Researcher: The target is a CheY-like chemotaxis protein from Leeuwenhoekiella, and the binder is an antibody Fv, numbered sequentially along each chain.

The target sequence is: MPETPTTLSVLAVDDNKLNLILLSQLLKLLGLSSDLAYSGAEAIEKAKFNDYQVIFMDIHMPEIDGFMATQEIRKYNQDVLIFALSADTTKPAIQKGLKSGMNAYLSKPITKDRLVAVLKEYLGDAIISLSA

The starting heavy and light chains are: VH: EVQLVESGGGLIQPGGSLRLSCAASGFTSRSGSMSWVRQAPGKGLEWVSVILPLSSTNYADSVKGRFTISRDNSKNTLYLQMSSLRAEDTAVYYCARRLQIALAYWGQGTMVTVSS VL: DIQMTQSPFTLSASVGDRVTITCRASQSVDDFLNWYQQKPGKAPKLLIYATDNLHSGVPSRFSGSESGTDFTLTISSLQPEDFATYYCQQYSRNRFTFGQGTKVEIK

Structure prediction before any mutation:
């Protein structure tokens, strides 16, 4: 018996509109849609009132950065997958991401292949079927 | 509160089959993976299998081809179907749930004994 | 399977002692190493995730660190409730590989 069709609840967070458009387009190629947040504060609010399975979290945002937003979300949701997006892939930055509660730390620019790989790793091969 | 309760253990002869269950409750999200971990008497912990949110699976080499992990989301229940059982499969079997990158939630285990 | 080499296998200590347990991991880009505590007849409990992050409710006397491929769990001042078996565990690509365990005993 096949599993029900996958409707993955996704939030994409970045203060740069172009970055969100690009990520949304890549997600659409996989048959996925996402809610958008343009700040850390908006991300915290949306994650509080919606049951997302995956959050793509930009790190460098004004006021509330991705690390702080993740820490706030983890206070009430220990299970949601939070993937960092950043140009800074140094070991200290990655460790800070993990300490804040992130599941993975992805480099910008994100590619379709990298996006498929991380979703497959944490959610399973059905992501590939959706994209085919 | 997350709770995990295993059942279905018992005594079985080598070559036999047994199905373990893990009843889960208290989850607030559909993003976590579920695992089986076993512990032979007097021995350490050995990861056995994982099932991911979209039902992809992975297995330890020692059980691959003999064990099948599955779940029934309508019952919020995880299963481990074991076949071709061997004496070295004798262990307490735990179900566990991943939180972030670690197994944060564990059941109390069910004992499987494979003996002639 | 990936192997984790944990030492010592058994450690005798007194209340108040500083205790150090070492785990050597197979090389991994991610270096996601976790520590668990298990008391007899009980399920394991998560202590530390991702090398040095204390799980909720874990006392601050527990700490983790790494040097190269060696990972260390330290108990700064051993308490009566800390006599238990400790396991390291590597997480990579949804596989969990445990060390052999270290039993911390009274003495």

What is the site like?

Modeller: It spans target helices and loops, mixing hydrophobic L98 and L123 with charged D79 and K91. All structures and effects here are computed, not measured.

Researcher: Does heavy L54→F/S56→I, in CDR-H2, make a weaker binder?

Modeller: Yes, far weaker in the prediction. Heavy L54 lies against target T6, L123, A126 and I127, and heavy S56 against target G124. The bulkier pair may crowd this patch, but the mutant has no reliable pose to inspect.

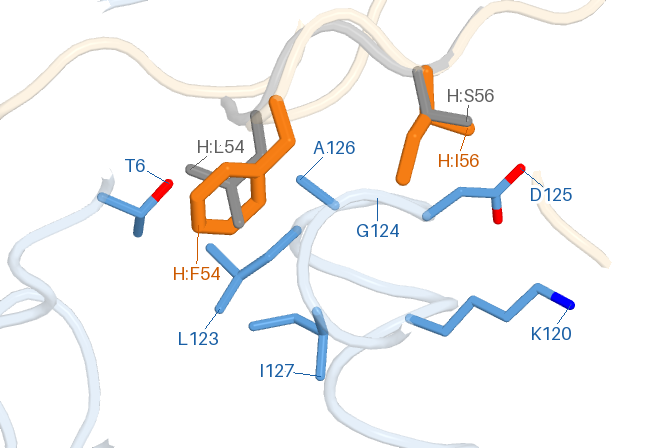
Heavy L54→F/S56→I overlaid on the earlier pose near target L123, G124 and I127, with old side chains gray, new ones orange and target residues blue. Throughout, dashed lines are the polar contacts of just the one model drawn; the text follows the consensus of the predictions, so the two can differ.

Researcher: Is the interaction likely to be reinforced by heavy S31→F/heavy S56→E/light N53→Q?

Modeller: No, it is predicted to be badly undermined. Heavy S31, in CDR-H1, hydrogen-bonds to the target's Q53 backbone, which a phenyl ring cannot do. Heavy S56 touches target G124, and light N53 touches target K99. With no dependable pose, the cause stays open.

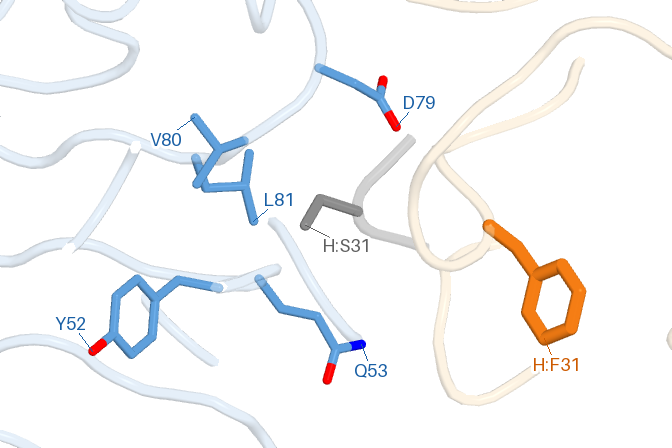
Heavy S31→F overlaid on the earlier pose near target Q53, D79 and L81.

Researcher: Rate heavy L54→Y/S55→D/S56→D as positive, negative or null for affinity.

Modeller: Positive, by prediction, so this becomes the incumbent. Heavy Y54 keeps leucine's backbone hydrogen bond to target L123, reaches P5 and L8, and adds hydrogen bonds to Q53 and the T7 backbone. Heavy D55 bonds to target T4, and heavy D56 to the target's D125 backbone, despite the like charge nearby. Together these seem to outweigh a lost salt bridge between heavy R30 and target D51.

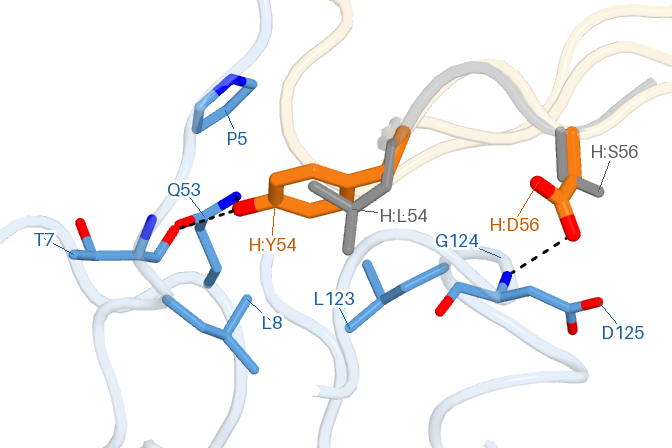
Heavy L54→Y/S56→D with target P5, T7, L8, Q53, L123 and D125.

Researcher: With heavy R98→W/heavy Q100→Y/light T51→N, would binding suffer?

Modeller: Yes, predicted binding suffers greatly. In CDR-H3, heavy R98 rests on target Y122, while heavy Q100 hydrogen-bonds to the target backbone at L98 and M102. Light T51 only grazes target Q95. Two large rings may not fit here, though no trustworthy pose emerges.

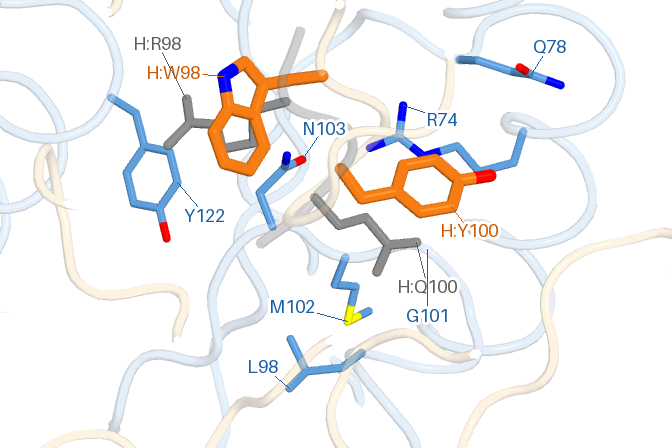
Heavy R98→W/Q100→Y with target L98, M102 and Y122.

Researcher: Could heavy R30→Y/Y54→L cost some grip?

Modeller: Yes, the modelled grip loosens. Heavy position 30 goes from brushing target Q53 to no lasting contact. Heavy L54 retains target L123 and I127 but loses P5, L8 and the tyrosine's hydrogen bonds. That suggests tyrosine's reach and hydroxyl matter, although the swaps come together.

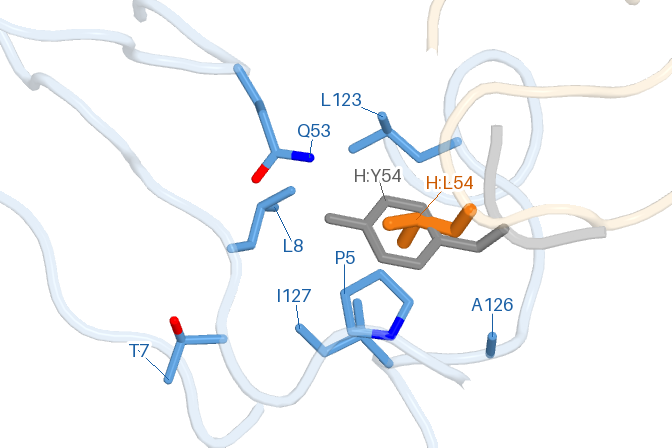
Heavy Y54→L with target P5, T7, L8, Q53 and L123.

Researcher: Following heavy S31→F/Y54→L/Q100→G, how does binding compare with the incumbent's?

Modeller: It is predicted to be far worse. Heavy F31 leans on target Q53 and D79 but lacks serine's hydrogen bond. Heavy L54 gives up the bonds to target T7 and Q53, and heavy G100 has no side chain to bond with target L98 and M102. New contacts from light Y49 to target K99 apparently cannot compensate.

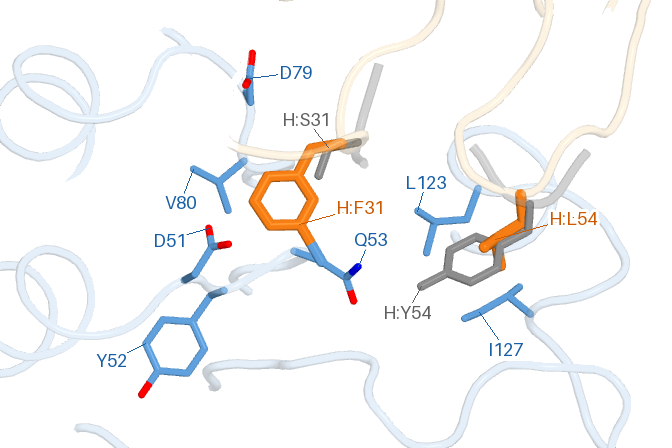
Heavy S31→F/Y54→L with target Q53, D79, L123 and I127.

Researcher: Does heavy R98→H/light Y91→I weaken the binder?

Modeller: Yes, greatly, as computed. Histidine is shorter than the arginine that reaches target Y122, and isoleucine removes a CDR-L3 ring at the edge of target E121. The mutant finds no convincing pose, so either swap could be responsible.

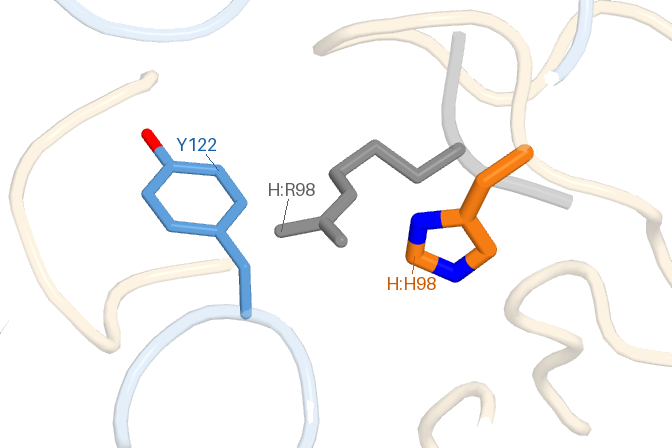
Heavy R98→H beside target Y122.

Researcher: Is heavy L52→Q/Y54→D likely to reinforce the interaction?

Modeller: No, it is expected to undermine it severely. Both original residues cover target L123, and polar or charged replacements probably suit that greasy surface poorly. This is inference, since the mutant's pose is uncertain.

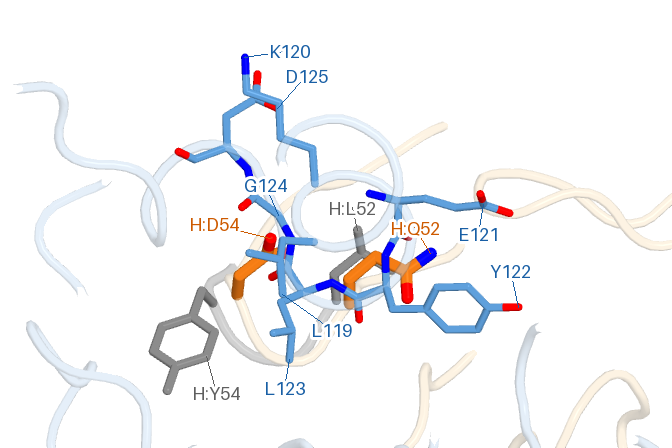
Heavy L52→Q/Y54→D overlaid on the earlier pose near target Y122, L123 and G124.

Researcher: How do you rate heavy P53→L/R97→L for affinity?

Modeller: Strongly negative, in the prediction. Heavy L53 still touches target L123, as proline does, but heavy L97 forfeits the salt bridge to target D79. Heavy S31 and Y54 also lose hydrogen bonds to the target backbone. Perhaps proline's rigidity helps position CDR-H2.

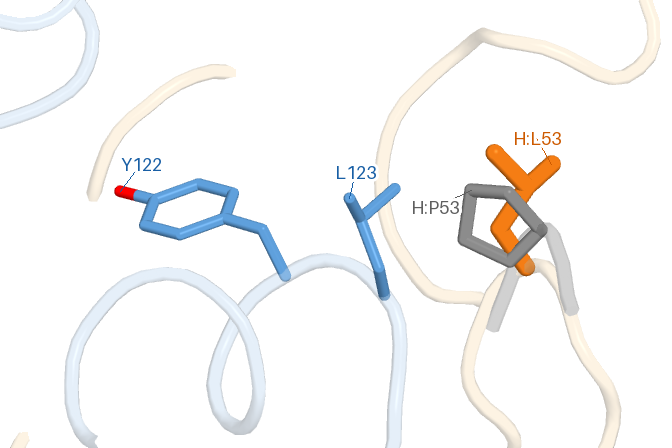
Heavy P53→L with target Y122 and L123.

Researcher: Would binding suffer with heavy L99→K?

Modeller: No, predicted binding improves, and this mutant takes over as incumbent. Leucine merely touches target Q78, whereas lysine hydrogen-bonds to it, plausibly a better match for an amide. Light D52 and Y91 gain bonds to target Q95 and E121 respectively, while heavy Y54 loses its bond to target T7.

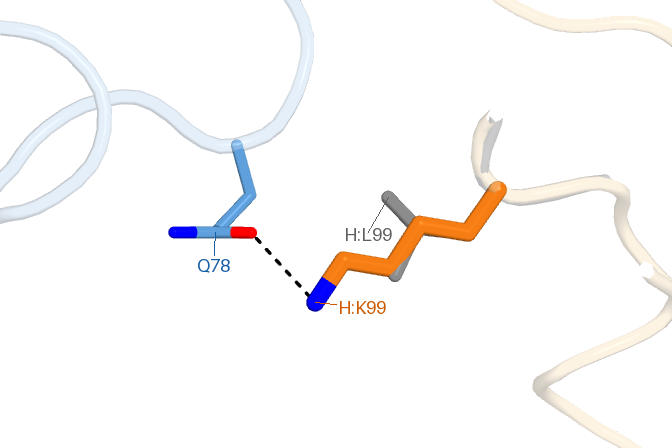
Heavy L99→K beside target Q78.

Researcher: Could light D52→A/N53→I, in CDR-L2, loosen the grip?

Modeller: No, the computed grip tightens, and both swaps are carried forward. Alanine surrenders the hydrogen bond to target Q95. However, where asparagine touches only target K99, isoleucine lies across Q95, L98 and K99. Covering that leucine and its neighbours' carbon chains may repay the loss.

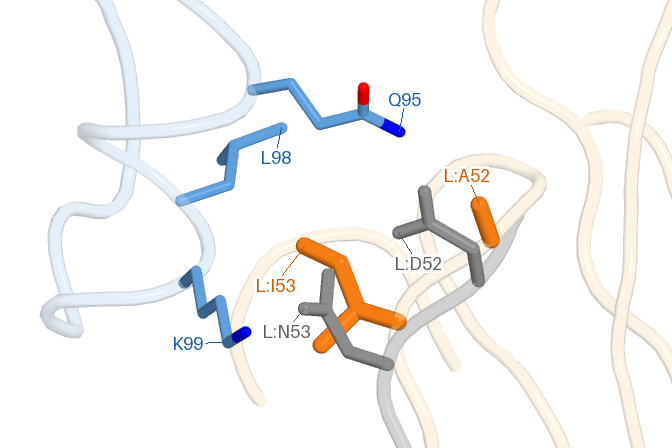
Light D52→A/N53→I with target Q95, L98 and K99.

Researcher: How does heavy Y54→K/light F32→S/light N94→K compare with the incumbent?

Modeller: It is predicted to bind far worse. Heavy K54 bonds to the target backbone but loses tyrosine's packing on T4, P5, L8 and L123. Light S32 abandons phenylalanine's contacts with target K91, I94, Q95 and L98. Light K94 trades a bond to the target's E121 backbone for a salt bridge with D125, which seemingly cannot replace two rings.

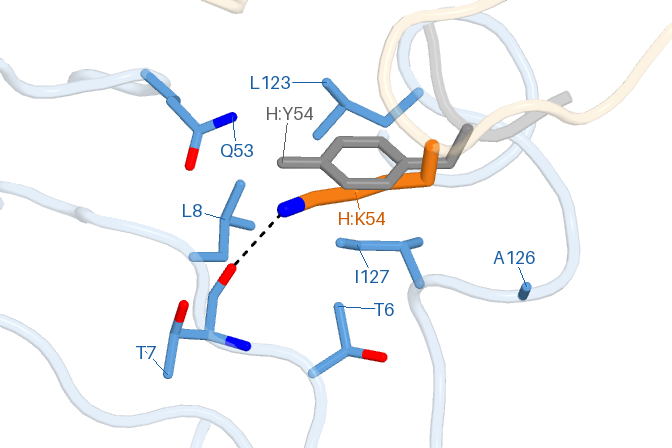
Heavy Y54→K with target T7, L8, L123 and I127.

Researcher: Does light S92→Y make a weaker binder?

Modeller: Not weaker, just about equivalent in the prediction, so the incumbent stays. Neither residue at this CDR-L3 position makes a lasting contact with the target.

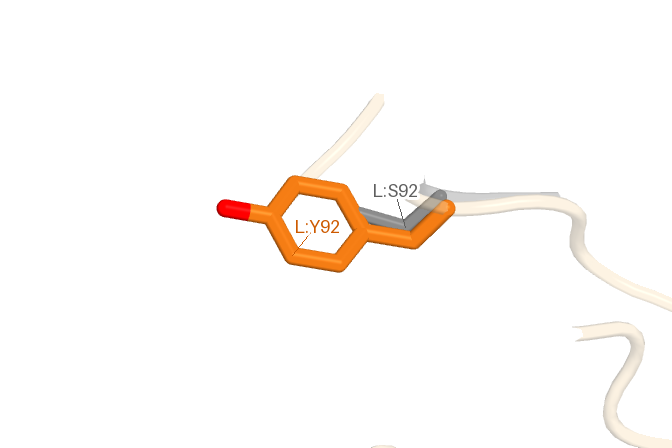
Light S92→Y, with no target residue near enough to draw.

Researcher: Is the interaction likely to be reinforced by heavy P53→Q/heavy R97→N/light R93→Q?

Modeller: No, it is predicted to be undermined. Glutamine only skims target L123, where proline packs, and neutral asparagine loses the salt bridge to target D79. Light position 93 loses a faint contact with target E121. Heavy T28 gains a hydrogen bond to target D79, but heavy Y54 and K99 lose theirs to target L123 and Q78.

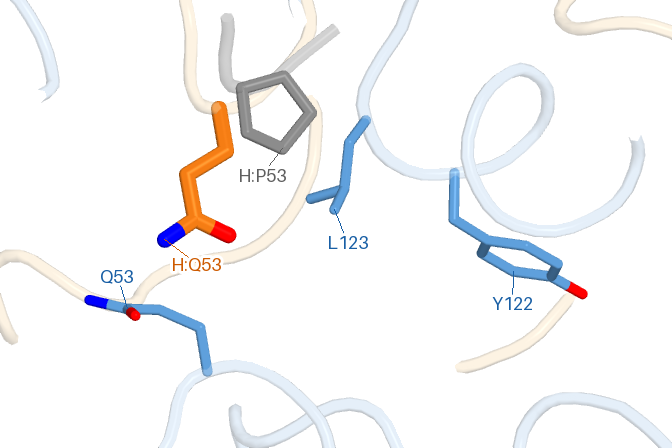
Heavy P53→Q with target Q53, Y122 and L123.

Researcher: Which design comes out best?

Modeller: The one carrying heavy L54→Y/S55→D/S56→D/L99→K and light D52→A/N53→I. It has a confidently modelled interface and far better predicted binding than the start.

Its chains are: VH: EVQLVESGGGLIQPGGSLRLSCAASGFTSRSGSMSWVRQAPGKGLEWVSVILPYDDTNYADSVKGRFTISRDNSKNTLYLQMSSLRAEDTAVYYCARRKQIALAYWGQGTMVTVSS VL: DIQMTQSPFTLSASVGDRVTITCRASQSVDDFLNWYQQKPGKAPKLLIYATAILHSGVPSRFSGSESGTDFTLTISSLQPEDFATYYCQQYSRNRFTFGQGTKVEIK

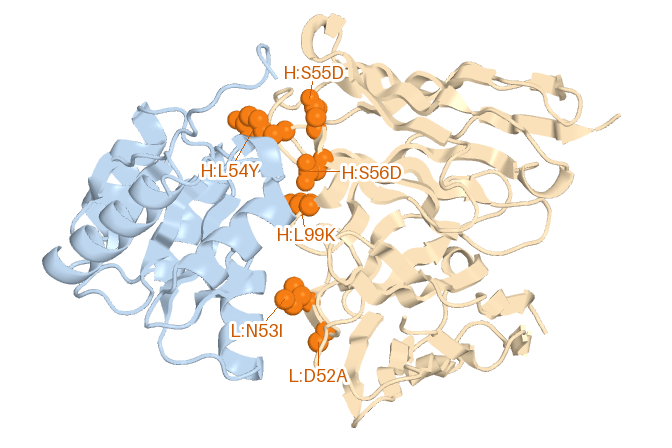
The final complex, with the target pale blue, the binder pale orange and changed side chains as orange spheres.

Researcher: What does this target want from a binder?

Modeller: The predictions favor covering two hydrophobic patches: heavy L52, P53 and Y54 around target L123, and light F32 and I53 around target L98. Heavy R98 adds a long side chain against target Y122. Among the polar partners, they favor heavy R97 for target D79, heavy K99 for Q78, and heavy Q100 and D56 for the target backbone.

They disfavor mutants that put charge at heavy 54, bulk at heavy 31, or replace heavy P53, R97, R98 or Q100. Those warnings rest on combined swaps, as only the preference for heavy K99 and the indifference to light Y92 are isolated.